Target, a YCII-related domain-containing protein from Actinomycetes: MTDYIVLLFGDTEAWWDTPEEERKAAYDAHGRFTEELERRGHTVIGGAELPRASEARSLAPHATSATDGPWTETAEQLGGYYEVRTDDLDDLMEVCTILSATGDAVEVRRTLSEEESA

Starting binder, a 70-residue minibinder and the first baseline: SREYGNFPFDPMMFYVLLYVLERLIEEGAMSEEYAERAVEEAEAIEDEEERDEALRDLFYEALAIVRARR

Predicted structure:
């Protein structure tokens, strides 16, 4: 079993400007995503939805004081993440298509084990 | 895994919990009365950390049932 972080990128300002009743379809997709992961033998070990990227505070490399807003000025920003444990990355990517269908970009990165990082 | 373990029970995760519970009820894998009471009891907890823990426990219970039925 290997741990992965599933990173979701999108236009966080447009998302949070969207009325809650209109966000329901995306939240239903997240429900299907977590259900399908568990049904296929993957384990959801964590996750969160993040507020608008404009609410972030950031420090550029070597900065000694924070600035408001995200560090990068890209149109798409980190909007949420999951932590998933699995032994089948290809199947995890297949299930992640549920999330990409909502319009987010999905990036999956392996997290190092304690043995690798010690 | 505790270093990563506990996701906050933000509004999206609550919505995800309700989605999974509704699916289990539809499939006859969990009673509606049990699910409604479990959510109601968890939401009645005043301490935010204890409330989040109760909701997360219910979420993992629901996911374990999904897994057992695959």

The binder sits against target helices carrying Tyr27, Asp28, His30, Gly31, Thr34, Glu35 and Glu38, and beside a strand running through Ile45, Gly46 and Gly47. Its first helix supplies Met12, Tyr15, Val16, Tyr19 and Arg23. Its third helix supplies Leu63, Val66 and Arg67, and the loop near its start adds Phe7 and Pro8. The structures and binding effects described here are all computed, not measured, and only experiments could confirm them.

Each design is compared with the baseline, the best design so far.

## Design 1: leucine in place of Arg67

Q: Binder Arg67, on the third helix, forms a salt bridge with target Glu38. Is the variant with leucine here predicted to strengthen or weaken binding?

A: Predicted to weaken it. Leucine has no charge to offer Glu38, which probably accounts for the loss. The model does not place Leu67 reliably, so its new contacts cannot be read. The baseline keeps Arg67.

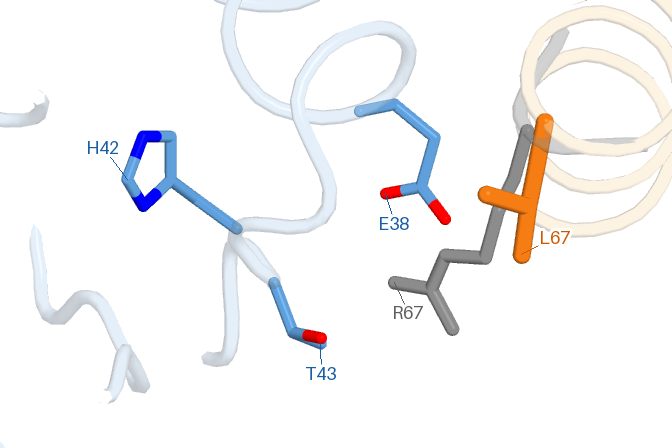
Leucine in place of binder Arg67, near target Glu38, His42 and Thr43, with the old side chain gray, the new one orange and the target's residues blue. Only one of the repeated predictions is pictured each time, with dashes for its possible hydrogen bonds; the text counts only contacts that most of the models share.

## Design 2: arginine in place of Pro11

Q: Binder Pro11, on the first helix, has no steady contact with the target. Tag the variant with arginine here as better, worse or tie for predicted binding.

A: Better. Arg11 forms a salt bridge with target Glu20, and this new pairing of opposite charges likely helps. Binder Tyr15 also gains a hydrogen bond to Glu20, while Phe59 and Leu63 now touch target Thr34. The mutation is carried forward into a new baseline.

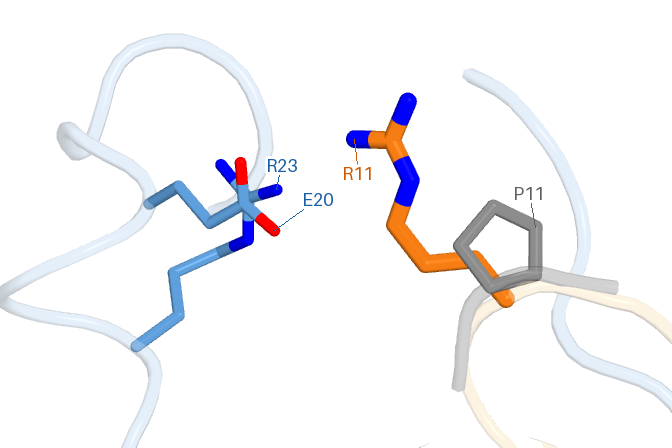
Arginine in place of binder Pro11, with target Glu20 and Arg23.

## Design 3: threonine in place of Val16

Q: Binder Val16, on the first helix, packs against target His30, Gly31 and Thr34. What happens to predicted affinity when threonine replaces it?

A: Affinity is predicted to fall. Thr16 touches the same three residues, so the contact list alone does not explain the drop. Threonine is similar in size but more polar, which may suit this packed spot less well. The baseline keeps Val16.

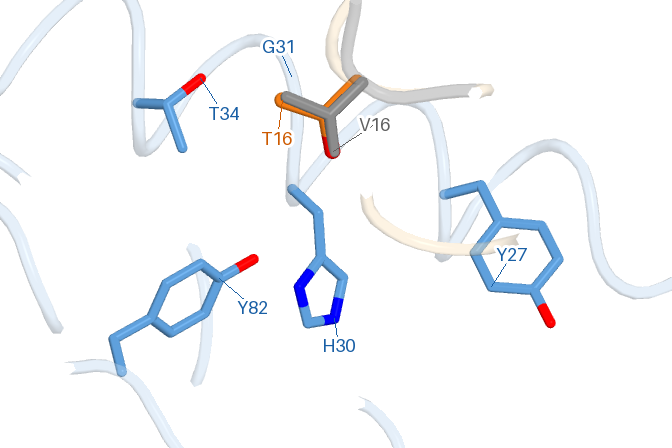
Threonine in place of binder Val16, with target Tyr27, His30, Gly31, Thr34 and Tyr82.

## Design 4: phenylalanine in place of Tyr60

Q: Binder Tyr60, on the third helix, packs on target Val44 and hydrogen-bonds to its backbone. Is the phenylalanine variant worth synthesizing, going by its predicted binding?

A: Probably not; predicted binding looks unchanged. Phe60 loses the hydroxyl and its hydrogen bond but keeps an aromatic ring, which now packs on target Ile45. That retained ring may be enough to hold predicted binding level. The baseline keeps Tyr60.

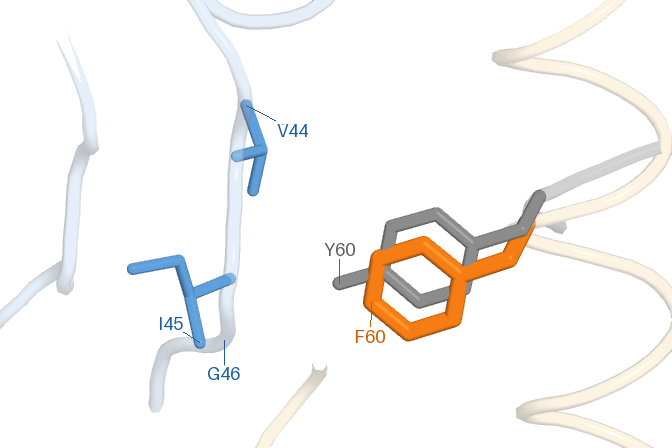
Phenylalanine in place of binder Tyr60, with target Val44, Ile45 and Gly46.

## Design 5: glycine in place of Arg23, isoleucine in place of Arg67

Q: Binder Arg23 pairs with target Glu35, and binder Arg67 pairs with target Glu38 while also hydrogen-bonding around target His42 and Thr43. Is the variant with both mutations predicted to strengthen or weaken binding?

A: Predicted to weaken it greatly. Both salt bridges depend on positive charges that the new residues lack, a likely cause of the loss. The two mutations came together, so their shares cannot be separated, and the model gives no dependable position for either new residue. The baseline keeps both arginines.

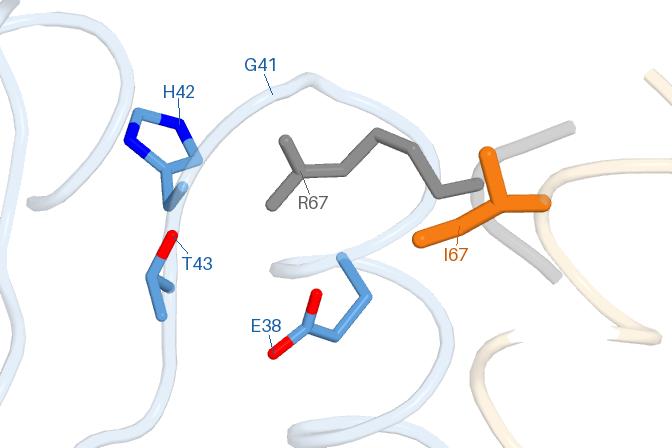
Isoleucine in place of binder Arg67, with target Glu38, Gly41, His42 and Thr43.

## Design 6: aspartate in place of Ser31

Q: Binder Ser31 lies in a loop with no steady contact with the target. Tag the aspartate variant as better, worse or tie for predicted binding.

A: Tie. Asp31 makes no steady contact either, which fits the lack of change. The baseline stays as it was, with Ser31.

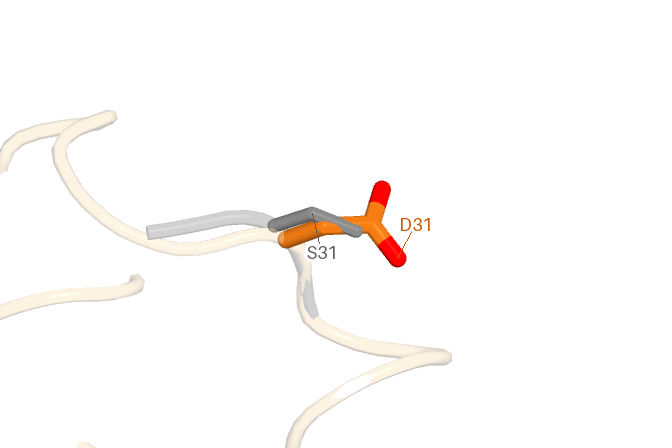
Aspartate in place of binder Ser31, with no target residue close enough to be drawn.

## Design 7: asparagine in place of Arg23, tryptophan in place of Arg70

Q: Binder Arg23 holds target Glu35 by a salt bridge, and binder Arg70, near the chain's end, packs on target Arg39. What happens to predicted affinity when both are replaced?

A: Affinity is predicted to fall. Asn23 still touches and hydrogen-bonds to Glu35 but carries no charge, so losing the salt bridge may contribute. Trp70 still packs on Arg39. The pair does not show which mutation does the harm, and the baseline keeps both arginines.

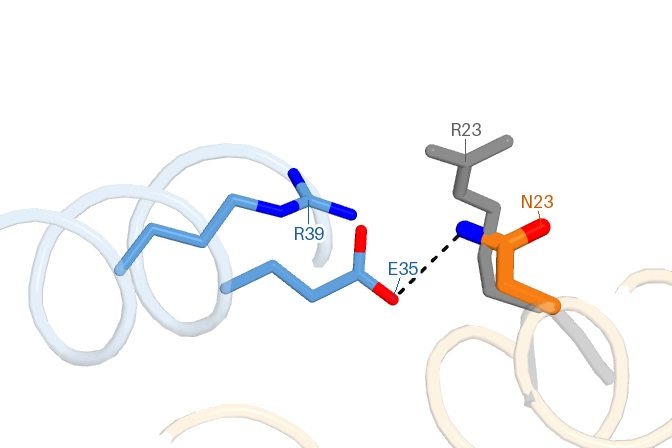
Asparagine in place of binder Arg23, with target Glu35 and Arg39.

## Design 8: glycine in place of Glu3, serine in place of Val66

Q: Binder Glu3 makes only slight contact with target Thr43 and Ile45, while binder Val66, on the third helix, packs on target Glu38 and Arg39. Is this double variant worth synthesizing, going by its predicted binding?

A: No, it is predicted to bind much worse. Serine is smaller and more polar than valine, so lost packing at position 66 is a plausible contributor. The glycine mutation may matter too, and neither new residue is placed reliably. The baseline keeps Glu3 and Val66.

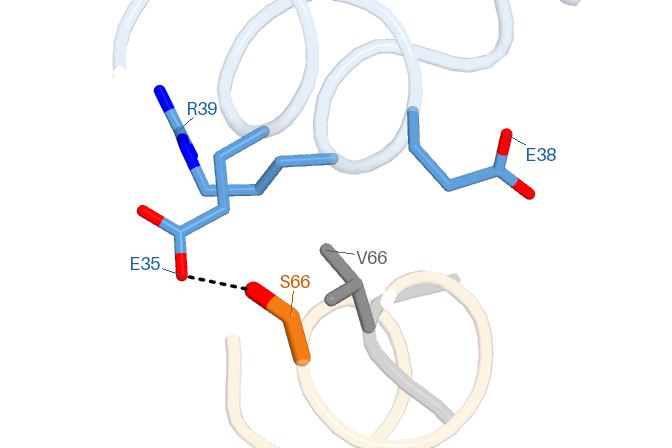
Serine in place of binder Val66, with target Glu35, Glu38 and Arg39.

## Design 9: tyrosine in place of Val66

Q: Here position 66 changes alone, from valine to the much larger tyrosine. Is the variant predicted to strengthen or weaken binding?

A: Predicted to weaken it greatly. Val66 packs on target Glu38 and Arg39, and tyrosine's bulk may not fit there. With no reliable position for Tyr66, that remains a guess. The baseline keeps Val66.

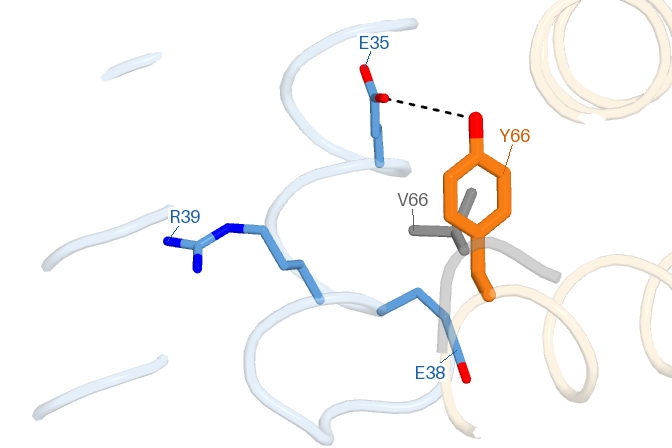
Tyrosine in place of binder Val66, with target Glu35, Glu38 and Arg39.

## Design 10: arginine in place of Tyr4, aspartate in place of Ser31

Q: Binder Tyr4, in the opening loop, packs on target Ile45; binder Ser31 has no steady target contact. Tag the variant with both mutations as better, worse or tie for predicted binding.

A: Better, by a large margin. Aspartate at position 31 was a predicted tie when tried alone on this same baseline, so Arg4 is the likelier source of the gain, though a joint effect is possible. The contacts do not explain it: Arg4 only grazes Ile45, and Asp31 still touches nothing steadily. Both mutations are carried forward.

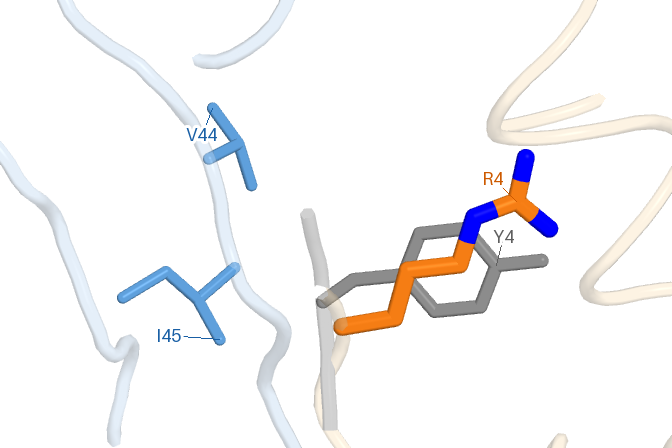
Arginine in place of binder Tyr4, with target Val44 and Ile45.

## Design 11: lysine in place of Arg11, proline in place of Glu27

Q: Binder Arg11 forms a salt bridge with target Glu20, and binder Glu27 sits near target Glu35, a like charge. Both are on the first helix. What happens to predicted affinity when both change?

A: Affinity is predicted to fall sharply. Lysine keeps the positive charge, whereas proline tends to disrupt helices, so Pro27 is a reasonable suspect. The pair cannot prove it, and neither new residue is placed reliably. The baseline keeps Arg11 and Glu27.

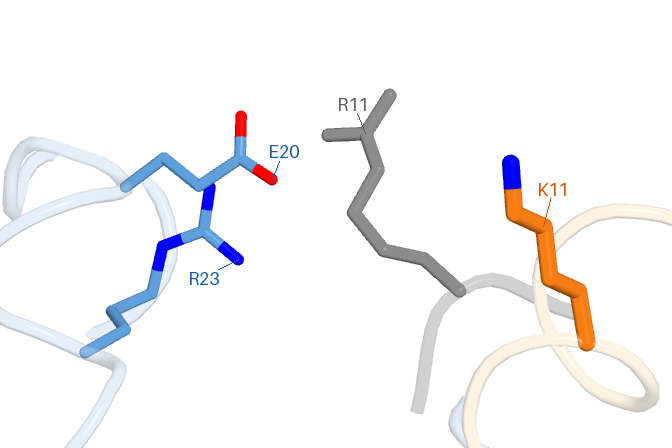
Lysine in place of binder Arg11, laid onto the earlier design's pose, with target Glu20 and Arg23.

## Design 12: phenylalanine in place of Tyr60

Q: This mutation returns on the newer baseline, where binder Tyr60 packs on target Ile45 and hydrogen-bonds to its backbone. Is it worth synthesizing, going by its predicted binding?

A: Probably not; predicted binding again looks unchanged. Phe60 still packs on Ile45 without the hydrogen bond, so the ring may matter more than the hydroxyl. The baseline keeps Tyr60.

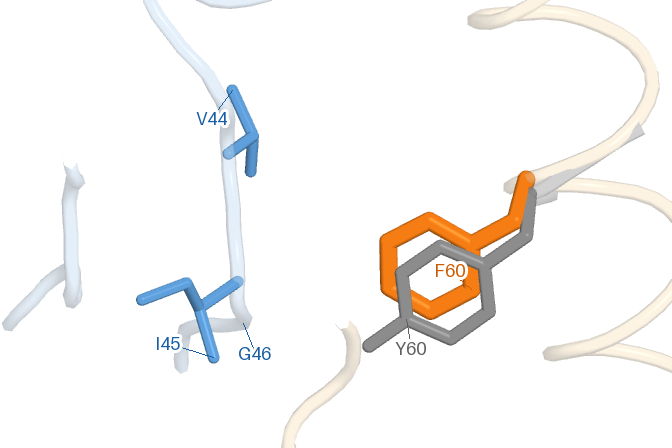
Phenylalanine in place of binder Tyr60, with target Val44, Ile45 and Gly46.

## Design 13: methionine in place of Val20

Q: Binder Val20, on the first helix, makes only slight contact with target Gly31 and Glu35. Is the methionine variant predicted to strengthen or weaken binding?

A: Predicted to weaken it greatly. Such light contacts do not explain so large a drop, and Met20 has no dependable modelled position. The baseline keeps Val20.

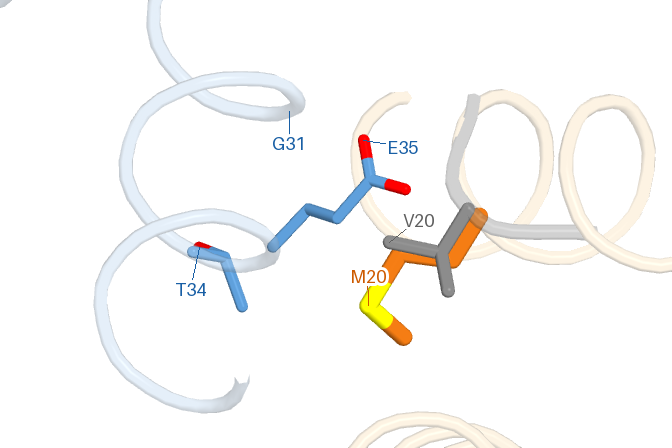
Methionine in place of binder Val20, with target Gly31, Thr34 and Glu35.

## Design 14: alanine in place of Arg67

Q: Binder Arg67 pairs with target Glu38, packs on target Gly41 and hydrogen-bonds to Gly41's backbone and to Thr43. Tag the alanine variant as better, worse or tie for predicted binding.

A: Worse. Ala67 merely grazes Glu38. Its short, uncharged side chain cannot replace the salt bridge, the likely reason for the loss. The baseline keeps Arg67.

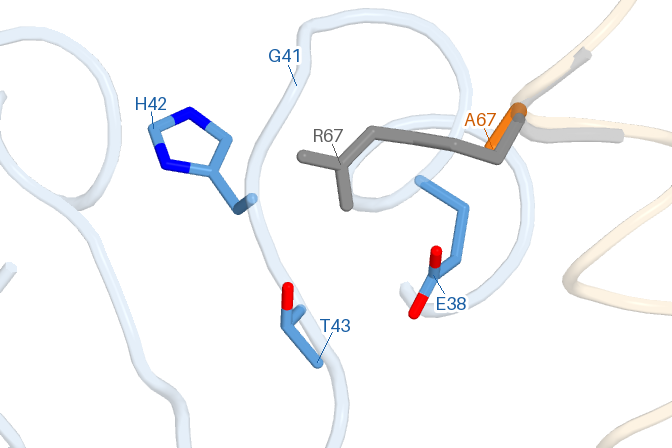
Alanine in place of binder Arg67, with target Glu38, Gly41, His42 and Thr43.

## Design 15: serine in place of Arg23, histidine in place of Tyr60

Q: Binder Arg23 pairs with target Glu35, and binder Tyr60 packs on target Ile45. What happens to predicted affinity when both are replaced?

A: Affinity is predicted to fall. Ser23 hydrogen-bonds to Glu35 but has no charge for a salt bridge, which may contribute. His60 only brushes target Val44 and Ile45. The separate effects remain unknown, and the baseline keeps Arg23 and Tyr60.

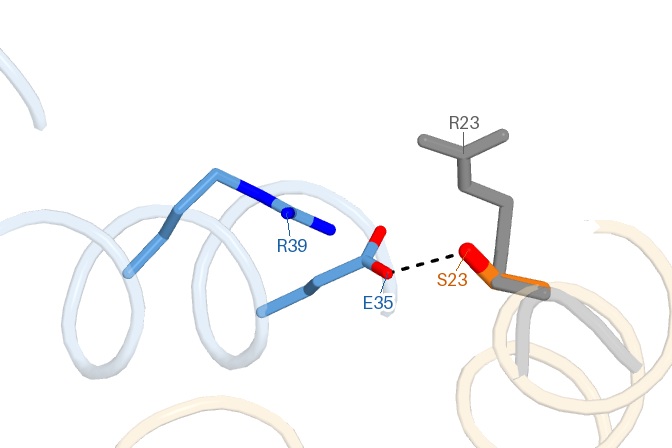
Serine in place of binder Arg23, with target Glu35 and Arg39.

## Design 16: arginine in place of Glu22

Q: Binder Glu22, on the first helix, has no steady target contact. Is the arginine variant worth synthesizing, going by its predicted binding?

A: Yes, likely worth it, since binding is predicted to improve. Arg22 comes lightly into contact with target Asp28, and swapping a negative charge for a positive one near that acid plausibly helps. Binder Arg2 also begins to pack on target Thr43. The mutation is carried forward.

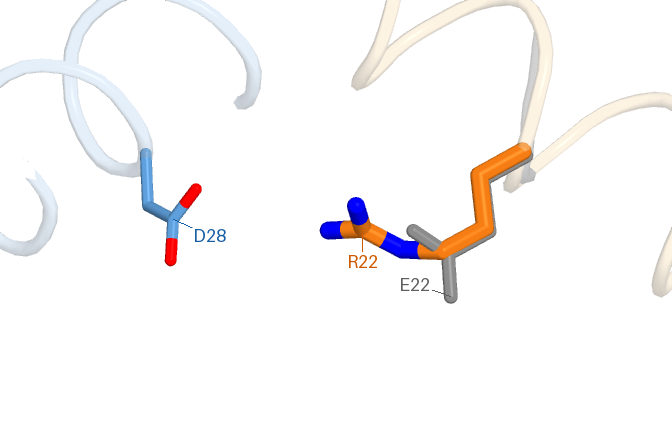
Arginine in place of binder Glu22, with target Asp28.

## Design 17: alanine in place of Met13, threonine in place of Val16

Q: Binder Met13 packs on target Gly47, and binder Val16 packs on target His30, Gly31 and Thr34. Is the double variant predicted to strengthen or weaken binding?

A: Predicted to weaken it greatly. Ala13 loses its steady contact, and Thr16 no longer packs on His30. Threonine alone was also predicted to weaken binding on an earlier baseline, but alanine's share is not isolated. Smaller or more polar side chains may simply pack less well here. The baseline keeps Met13 and Val16.

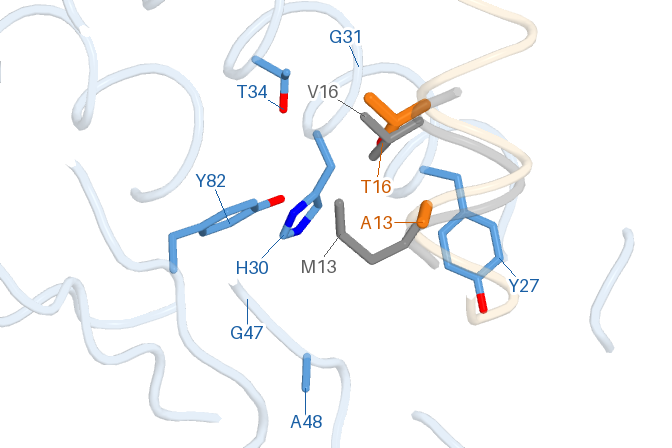
Threonine in place of binder Val16 and alanine in place of binder Met13, with target Tyr27, His30, Gly31, Thr34, Gly47, Ala48 and Tyr82.

## Design 18: phenylalanine in place of Met12

Q: Binder Met12 packs on target Tyr27, His30, Ala48 and Glu49. Tag the phenylalanine variant as better, worse or tie for predicted binding.

A: Worse, by a large margin. Phe12 keeps those contacts and adds target Tyr82, yet binder Arg2 loses its salt bridge with target Glu38 and Glu3 loses its packing on target Ile45. The rigid aromatic ring may suit this spot less well than methionine. The baseline keeps Met12.

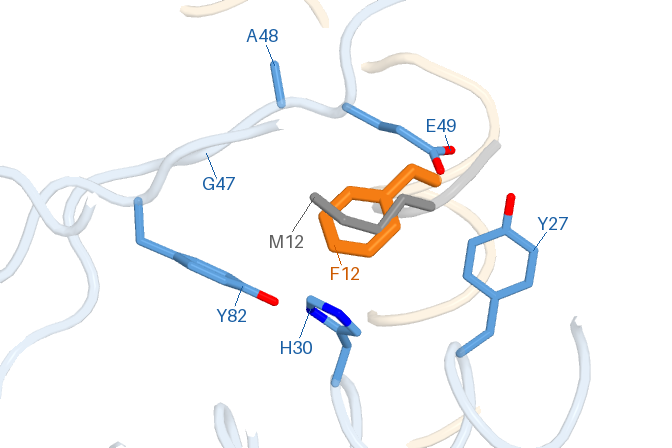
Phenylalanine in place of binder Met12, with target Tyr27, His30, Gly47, Ala48, Glu49 and Tyr82.

## The best design

The overall best is the baseline from design 16. It carries arginine in place of Pro11, Tyr4 and Glu22, and aspartate in place of Ser31. It is predicted to bind far better than the starting binder.

Final binder: SRERGNFPFDRMMFYVLLYVLRRLIEEGAMDEEYAERAVEEAEAIEDEEERDEALRDLFYEALAIVRARR

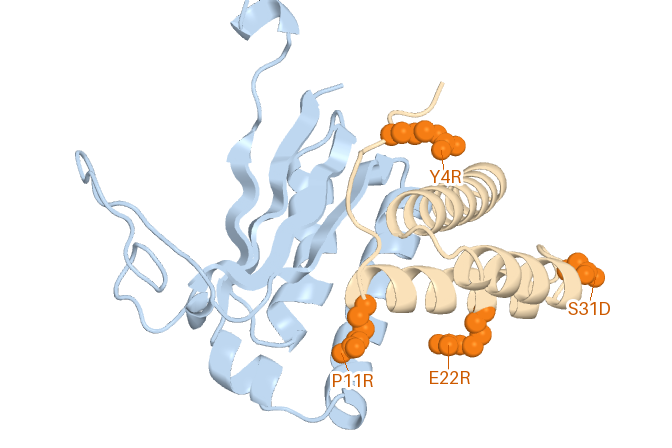
The whole final complex, with the target pale blue, the binder pale orange and the side chains that differ from the start as orange spheres.

## What this target wants

Q: What do the predictions favor in a binder for this site?

A: They favor positive charge facing the target's acidic helix residues. Arg67 opposite Glu38 has the clearest support: leucine and alanine each weaken predicted binding alone, and isoleucine does so in a pair. Arg11 opposite Glu20 and Arg22 near Asp28 each improve predicted binding when introduced alone. Arg23 opposite Glu35 looks worth keeping, though its replacements were always tested alongside other mutations.

Between these charges, the predictions favor fitted nonpolar side chains: Met12 near Tyr27 and His30, Val16 against His30, Gly31 and Thr34, and Val66 against Glu38 and Arg39. Met13 near Gly47 probably belongs with them, but it was never tested alone. At position 60, beside Val44 and Ile45, tyrosine and phenylalanine are predicted to serve about equally well.

Arginine at position 4 appears favorable and aspartate at position 31 neutral, though the contacts do not explain the first. The predictions also favor leaving Val20 alone, again without a clear reason.

What the predictions advise against is removing the charge at position 67, adding polarity at position 16, or forcing aromatic side chains into positions 66 and 12. Avoiding proline within the first helix is a sensible caution, not an isolated finding.